# Antibody edits against an HTH marR-type domain-containing protein

Target, an HTH marR-type domain-containing protein: MEHKKLQPIDLEVLLALNKQAYLPKTADEISKNLNIDYTYTLKIFKKLEAKGLCSQWVVNKKRERDKKDNYFKVAYLNNLGKDLCIYLKALKAAKNHKKDQL

Starting antibody Fv, with heavy (HC) and light (LC) chains each numbered sequentially: VH: EVQLVQSGAEVKKPGSSVKVSCKASGGNFSNYPHSWVRQAPGQGLEWMGGIFPLIDGTNYAQKFQGRVTITADESTSTAYMELSSLRSEDTAVYYCARGLDGPGSFDIWGQGTLVTVSS VL: NFMLTQPHSVSESPGKTVTISCTRSSGSITSSSVYWYQQRPGSAPTTVIYRDSNRPSGVPDRFSGSIDSSSNSASLTISGLKTEDEADYYCQSFDRSRAALVFGGGTKLTVL

In silico complex, binder last:
């Protein structure tokens, strides 16, 4: 059964996909940037896509040296995913605002 | 098609509480923020607060902080708004609305629930 | 926090064009998208413009939205005005610092 809520690491992946959001990101980039397991990153991409927050696909770029297939999983936020990122940042700002006001 | 169906009109006395429900038909209830907006007679629209079930995120307008509680039941696709310590100026139509495209955007509105607060 | 200021009322004859303004008091109008809602008497609001200038399905193309960053405002323009357009119109935007929705005060459109 799919989880109802996103976990903190799922949100971190979402936010990482939102940095220069016009560019699709590879799972390799995301796993390195967040220092998390590559296979776990793939599971998160699948979860985010199942929630309607991103699209994912495979790109084949043959290696220059030996012409072997080289597959990359990429993800790209859709509008709902980008909007969630805006909302998450706003919630954080709103909480800091209330703390400053006592 | 997605619809938001709200509970019926209520008449309340000052100092009491009211809890209005908003049932969503159609999928993906948890994936969208849900807001409560009220409108006093002859007045404009006023945002009270909202909930985004997917991230367990809730926020309230400063004016209502401490008096309003917004919750969601994902198993029934229903949002709730409870307003306590009612006053006569809380007499209004209370709308629920769902965001679809953009933070705090509304594309679907409930039919409204009239809450009358009188002595 | 900011306010969105709309004219209280506007009126125009059928077939003409009306523009309803929505001016943001602080911070840039471009920092968040602007939405427009139509509310006929006794009815729930309906969305007529989303993300500054887009029309939902079923909204006539005579409704258009625009942003003017130099005056820090958004505008709803209704051309070919019809008597059925007589309603209250609200602009709305999002305050990122408070995670709060901000509505304009509303504009009553009368079609004479």
């Amino acid at each position: 059964m799919e989880h109802k809520k996103l976990q903190p690491i799922d949100l971190e992946v979402l936010l990482a996909l939102n940095k220069q959001a016009y560019l699709p990101k590879t799972a390799d980039e995301i796993s390195k940037n967040l220092n998390i397991d590559y296979t776990y990153t793939l599971k998160i991409f699948k979860k985010l896509e199942a929630k309607g927050l991103c699209s994912q696909w495979v790109v084949n770029k043959k290696r220059e040296r030996d012409k072997k297939d080289n597959y990359f999983k990429v993800a790209y936020l859709n509008n709902l995913g980008k909007d969630l990122c805006i909302y998450l940042k706003a919630l954080k700002a709103a909480k800091n605002h209330k703390k400053d006001q006592l | 098609e997605v619809q938001l169906v709200q509970s019926g009109a209520e008449v309340k006395k000052p100092g009491s509480s009211v809890k209005v429900s908003c049932k969503a038909s159609g999928g993906n209830f948890s994936n969208y923020p849900h807001s409560w907006v009220r409108q006093a007679p002859g007045q404009g629209l006023e945002w009270m607060g909202g909930i985004f079930p997917l991230i367990d995120g809730t926020n309230y307008a400063q004016k209502f902080q401490g008096r309003v509680t917004i919750t969601a039941d994902e198993s029934t696709s229903t949002a709730y708004m409870e307003l306590s310590s009612l006053r006569s100026e809380d007499t209004a139509v209370y709308y629920c609305a769902r965001g679809l495209d953009g933070p705090g955007s509304f594309d679907i509105w409930g039919q409204g629930t009239l809450v009358t607060v009188s002595s | 926090n900011f306010m969105l200021t709309q004219p209280h009322s506007v009126s125009e004859s059928p077939g003409k064009t009306v523009t309803i303004s929505c001016t943001r008091s602080s911070g840039s109008i471009t920092s968040s998208s602007v939405y427009w809602y139509q509310q006929r008497p006794g009815s729930a609001p309906t969305t007529v413009i989303y993300r500054d200038s887009n029309r939902p399905s079923g909204v006539p193309d005579r409704f258009s939205g625009s942003i003017d960053s130099s005056s820090n405002s958004a505008s709803l323009t209704i051309s070919g005005l019809k008597t059925e357009d007589e309603a209250d119109y609200y602009c709305q935007s999002f305050d990122r610092s408070r995670a709060a929705l901000v509505f304009g005060g509303g504009t009553k459109l009368t079609v004479l």

The structures here are computed, so every effect on binding is a prediction rather than a measurement.

## HC N31D and HC G57T

Q: How do HC N31D and HC G57T affect the starting design?

A: Predicted binding is greatly improved, and both edits are kept. HC Asp31, in CDR-H1, forms a salt bridge with target Lys51, whose backbone the asparagine hydrogen-bonds. In CDR-H2, HC Gly57 only grazes target Tyr87, whereas threonine offers a side chain to target Leu91. Charge pairing, added packing or both may explain the gain.

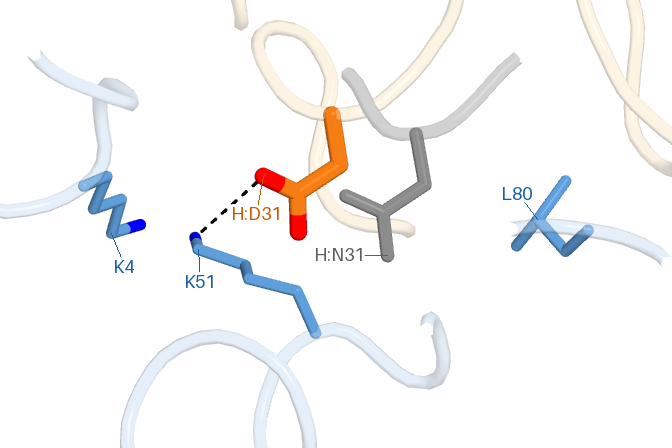
HC N31D near target Lys4, Lys51 and Leu80, with the old side chain gray, the new one orange and target residues blue. Only one of the repeated predictions is pictured each time, with dashes for its possible hydrogen bonds; a bond that most other predictions lack is treated as absent in the text.

## HC G102N and LC A99F

Q: What follows from adding HC G102N and LC A99F?

A: Predicted binding is reduced, so neither stays. HC Asn102 meets target Asp83, and LC Phe99 extends alanine's contacts with target Ala90 and Leu91 to Tyr87. However, HC Asp56 loses its salt bridge to target Lys5, and LC Phe94 leaves Tyr87. The added bulk may unsettle other contacts.

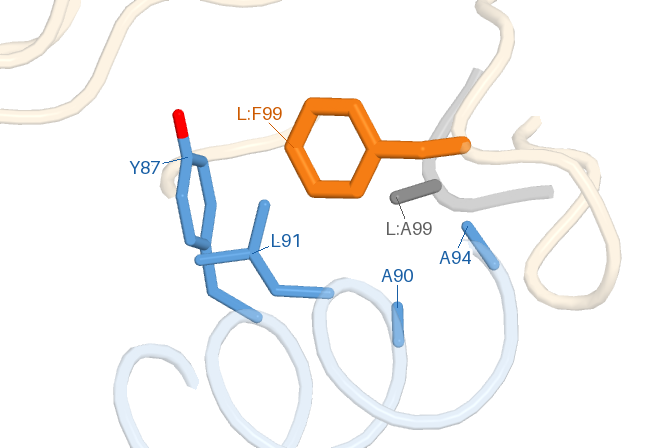
LC A99F beside target Tyr87, Ala90, Leu91 and Ala94.

## HC P103F and LC R98F

Q: How does a mutant with HC P103F and LC R98F fare?

A: With improved predicted binding, it becomes the best design so far. In CDR-H3, HC Phe103 covers target Asp83 and Ile86 as well as Tyr87, the proline's partner. In CDR-L3, LC Phe98 rests on target His97, while arginine only skims Ala94. Either ring could help by burying more surface.

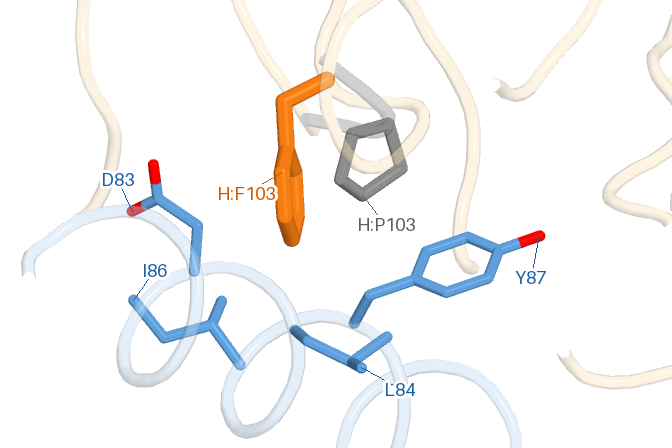
HC P103F with target Asp83, Leu84, Ile86 and Tyr87.

## HC D101M

Q: What does HC D101M do?

A: It leaves predicted binding essentially unchanged and is not kept. HC Asp101 lies near target Asp83, another negative charge, while methionine leans on target Lys51. Removing the apparent repulsion brings no clear benefit.

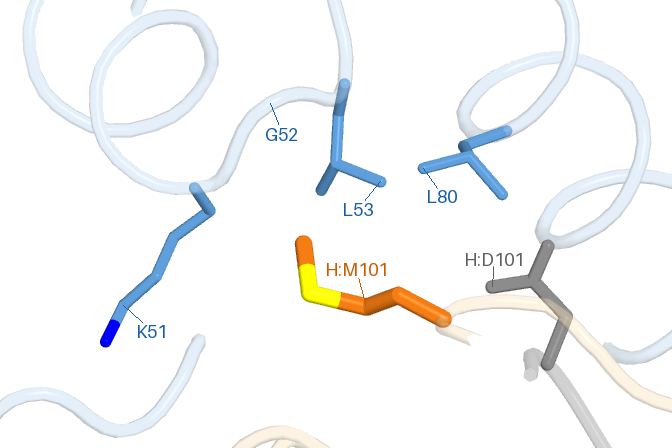
HC D101M near target Lys51, Leu53 and Leu80, with the old binder laid onto the new pose.

## HC L100H

Q: Does HC L100H alter predicted binding?

A: Not appreciably, so leucine stays. Both side chains only brush target Leu80, suggesting that this CDR-H3 position contributes little directly.

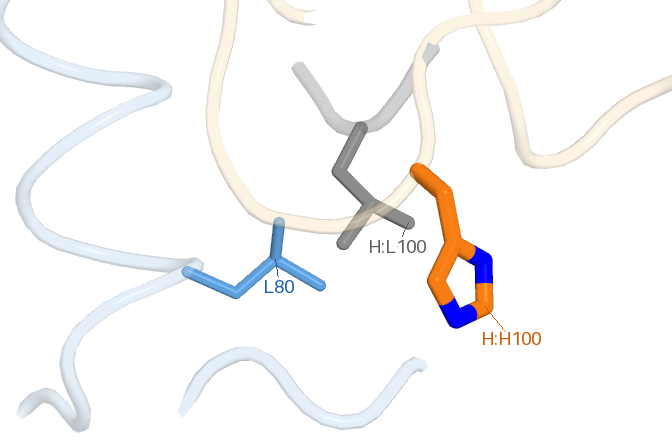
HC L100H beside target Leu80.

## HC D31T and HC L100I

Q: What happens with HC D31T and HC L100I?

A: Predicted binding is about the same, and neither is adopted. HC Thr31 gives up the salt bridge to target Lys51, and HC Ile100 remains at the fringe of target Leu80. The bridge looks dispensable, which hints, without proof, that HC Thr57 matters more in the first mutant.

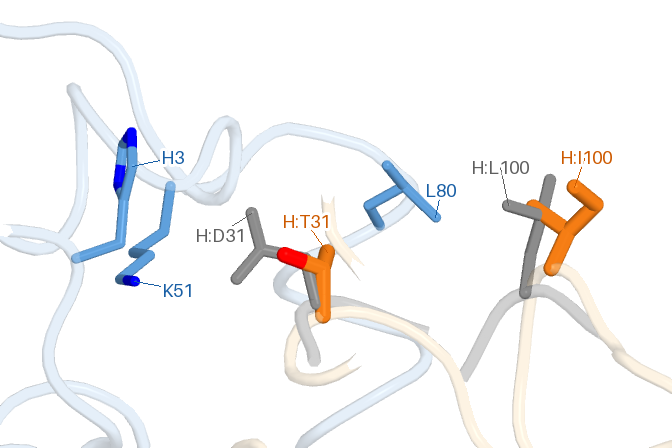
HC D31T and HC L100I with target His3, Lys51 and Leu80.

## HC L54W and LC F94G

Q: What is the effect of HC L54W with LC F94G?

A: Predicted binding is sharply reduced, and both are discarded. HC Leu54, in CDR-H2, shares a backbone hydrogen bond with target Leu6 and nestles against Leu6 and Lys51. LC Phe94 covers target Tyr87 and Ala90. The mutant cannot be placed reliably on the target, so its contacts offer no explanation.

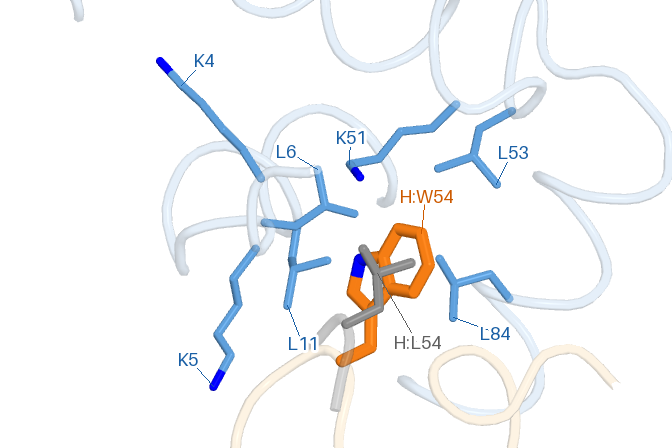
HC L54W with target Lys5, Leu6, Lys51 and nearby residues.

## LC R51L and LC S97F

Q: How do LC R51L and LC S97F compare with the best design so far?

A: Predicted binding holds level, and the pair is set aside. LC Leu51, in CDR-L2, loses arginine's salt bridge to target Asp83. LC Phe97 lacks serine's backbone bond to target Ala94 and lies against His97, which LC Phe98 vacates. One ring may simply replace the other.

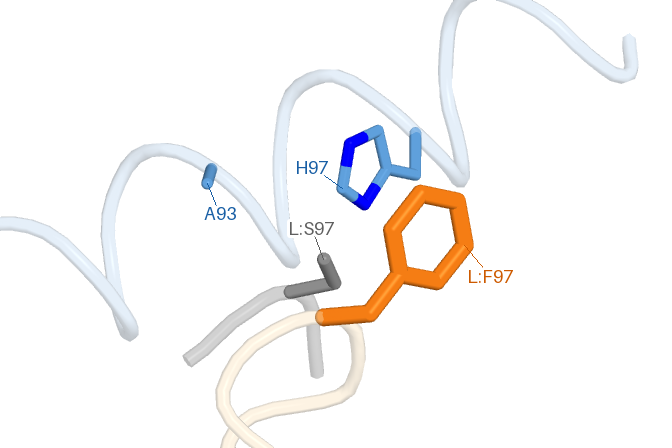
LC S97F beside target Ala93 and His97.

## HC P53L and HC F103P

Q: What comes of HC P53L together with HC F103P?

A: Predicted binding is roughly unchanged, so neither is kept. HC Leu53 loses a backbone hydrogen bond to target Lys5. HC Pro103 still meets target Asp83 and Tyr87 but not Ile86. This cautions against crediting the earlier gain to HC Phe103 alone.

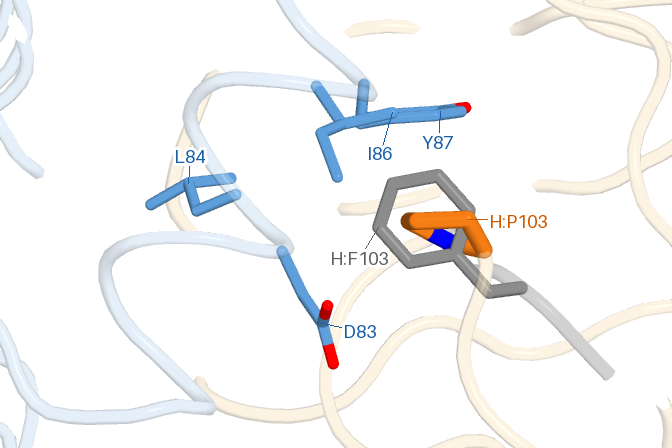
HC F103P with target Asp83, Leu84, Ile86 and Tyr87.

## HC P53A

Q: What does HC P53A do alone?

A: Predicted binding hardly moves, and proline stays. Alanine also forfeits the backbone hydrogen bond to target Lys5, so that bond appears to count for little.

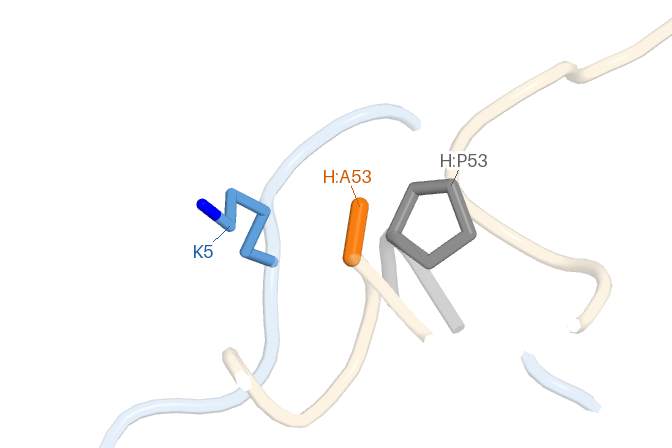
HC P53A beside target Lys5.

## HC G104L

Q: How does the design respond to HC G104L?

A: Predicted binding is improved, and the edit carries forward. Glycine has no lasting target contact, whereas HC Leu104 lies across Asp83, Ile86 and Tyr87 of a target helix. Its neighbors rearrange: HC Phe103 leaves target Tyr87 to sit among Leu53, Leu80, Asp83 and Leu84, and HC Asp101 hydrogen-bonds to target Asn79. Broader hydrophobic coverage probably explains the gain.

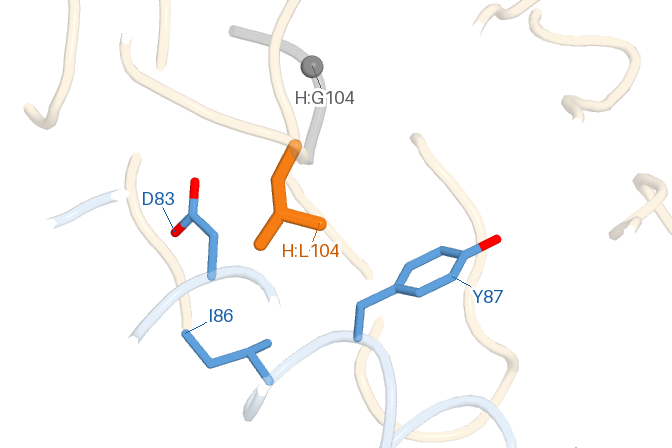
HC G104L near target Asp83, Ile86 and Tyr87, with the old binder laid onto the new pose.

## HC L54W

Q: What does HC L54W do as a single edit?

A: It greatly reduces predicted binding and is dropped. Tryptophan reaches target Lys5, Leu6, Leu11 and Leu84 but loses leucine's backbone hydrogen bond to Leu6, and HC Ile55 comes off target Leu84. The ring seems too large for the loop to seat as before.

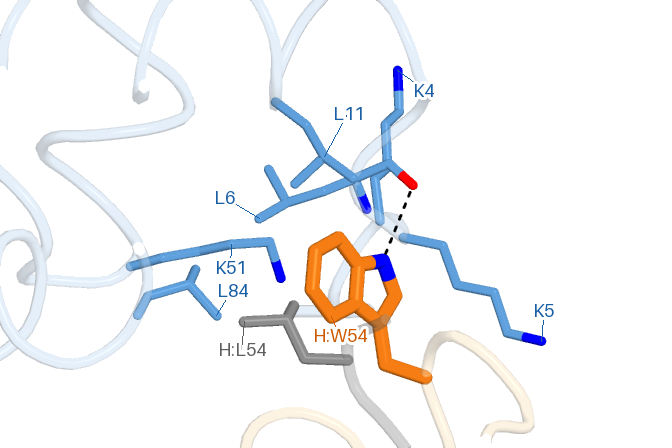
HC L54W among target Lys5, Leu6, Leu11 and Leu84.

## HC L54W and LC R96L

Q: What if LC R96L accompanies HC L54W?

A: Predicted binding is again much reduced, and neither stays. HC Trp54 hydrogen-bonds to the backbone of target Lys4, but the backbone pairing with Leu6 is gone. LC Leu96 loosens arginine's contact with target Ile86. The previous mutant suggests that tryptophan is enough to explain the loss.

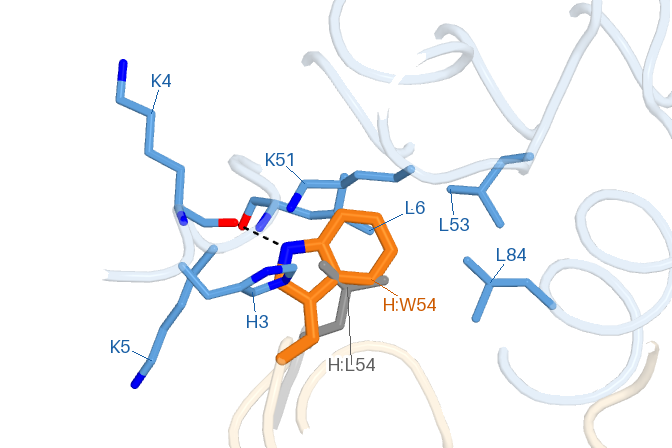
HC L54W with target Lys4, Lys5, Leu6, Lys51 and Leu53.

## HC P53L and LC R96S

Q: Where do HC P53L and LC R96S leave predicted binding?

A: About where it is, so neither is adopted. HC Leu53 again lacks the backbone bond to target Lys5, and LC Ser96 no longer reaches target Ile86. Framework residue HC Glu74 also loses its salt bridge to target Lys5. These contacts appear secondary.

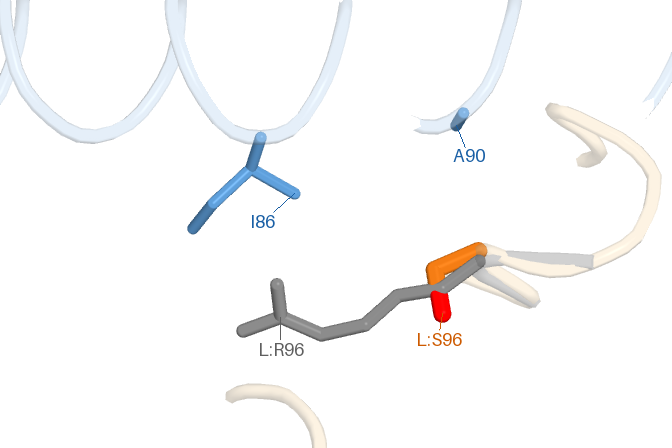
LC R96S near target Ile86 and Ala90.

## LC S97T

Q: What results from LC S97T?

A: Predicted binding is effectively unchanged, and serine remains. Serine now only skirts the target helix, while LC Thr97 forms a backbone hydrogen bond with target Ala94. That bond brings no evident advantage.

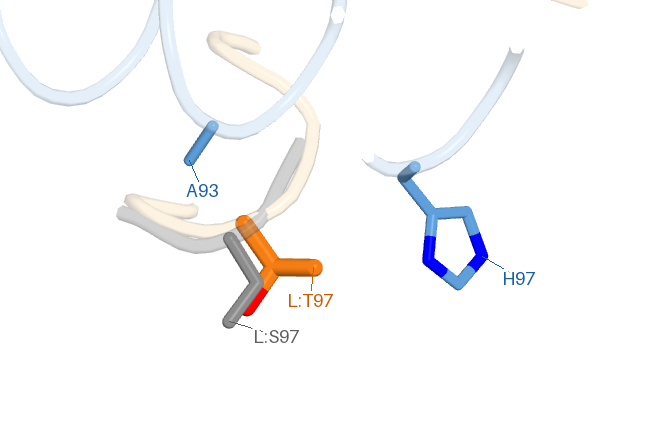
LC S97T beside target Ala93 and His97.

## HC D101G and LC F94P

Q: How does a mutant with HC D101G and LC F94P perform?

A: Its predicted binding is strongly reduced, and it is discarded. HC Gly101 trades a hydrogen bond to target Asn79 for a backbone bond with Leu84, while HC Phe103 leaves target Leu53 and Leu80. LC Pro94 loses the ring's packing against target Ile86, Tyr87 and Ala90. Either edit could be responsible.

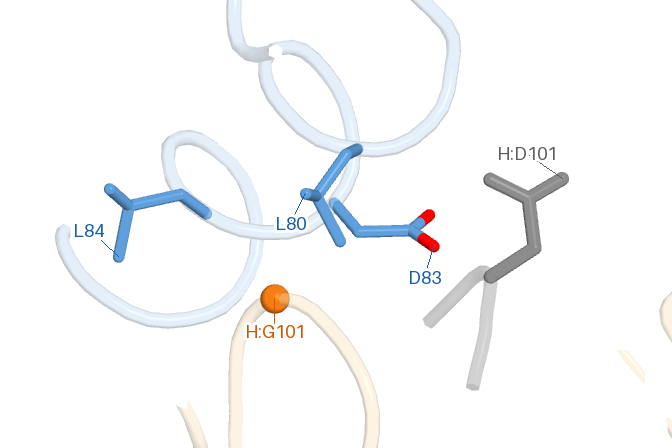
HC D101G near target Leu80, Asp83 and Leu84, with the old binder laid onto the new pose.

## HC L100V and HC F103R

Q: What do HC L100V and HC F103R do together?

A: They reduce predicted binding severely, so neither is kept. HC Val100 loses only a glancing contact with target Leu80. HC Arg103 merely grazes the patch that phenylalanine covers and lacks its backbone bond to target Asp83. Placing a charge among leucines is the likelier cause, though it is not tested alone.

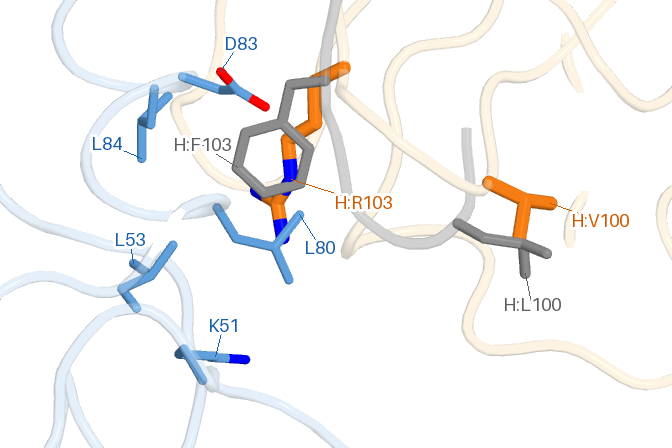
HC F103R and HC L100V with target Leu53, Leu80, Asp83 and Leu84.

## HC D56E and LC A99G

Q: What is the outcome of HC D56E with LC A99G?

A: Predicted binding shows no clear change, and neither is retained. HC Glu56 rests against target Lys5 as aspartate does. LC Gly99 gives up alanine's packing with target Ala90 and Leu91, apparently at little cost.

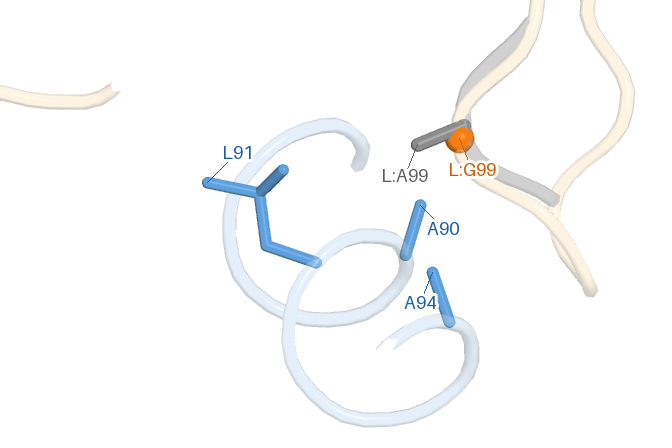
LC A99G near target Ala90, Leu91 and Ala94.

## The resulting design

The best design overall carries HC N31D, HC G57T, HC P103F, HC G104L and LC R98F, and its predicted binding is greatly improved over the start.

Final sequence: VH: EVQLVQSGAEVKKPGSSVKVSCKASGGNFSDYPHSWVRQAPGQGLEWMGGIFPLIDTTNYAQKFQGRVTITADESTSTAYMELSSLRSEDTAVYYCARGLDGFLSFDIWGQGTLVTVSS VL: NFMLTQPHSVSESPGKTVTISCTRSSGSITSSSVYWYQQRPGSAPTTVIYRDSNRPSGVPDRFSGSIDSSSNSASLTISGLKTEDEADYYCQSFDRSFAALVFGGGTKLTVL

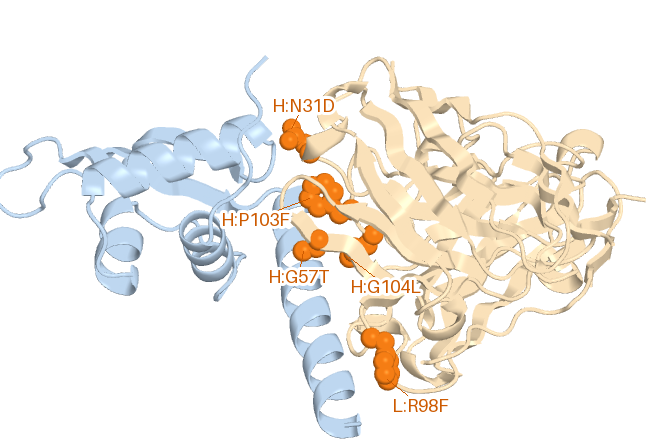
The whole final complex, with the target pale blue, the binder pale orange and side chains that differ from the start as orange spheres.

## What this target wants

The predictions favor hydrophobic coverage of the target's helical surface from Leu80 to Leu91. Leucine at HC 104 has the most direct support. Alongside it, phenylalanine suits HC 103 and LC 94, although that evidence comes from paired edits. HC Thr57 against target Leu91 and LC Phe98 against target His97 belong to favorable pairs, with their individual shares unresolved.

At HC 54, the predictions favor leucine, with its backbone paired to target Leu6, and consistently disfavor tryptophan. Arginine at HC 103, glycine or proline at LC 94, glycine at HC 101, and added bulk at HC 102 with LC 99 all deserve caution, since each appears in a pair with reduced predicted binding.

HC 31, 53 and 100 and LC 51, 96 and 97 tolerate at least some substitutions. Individual salt bridges and peripheral hydrogen bonds appear to matter less than nonpolar side chains that fit without displacing their neighbors.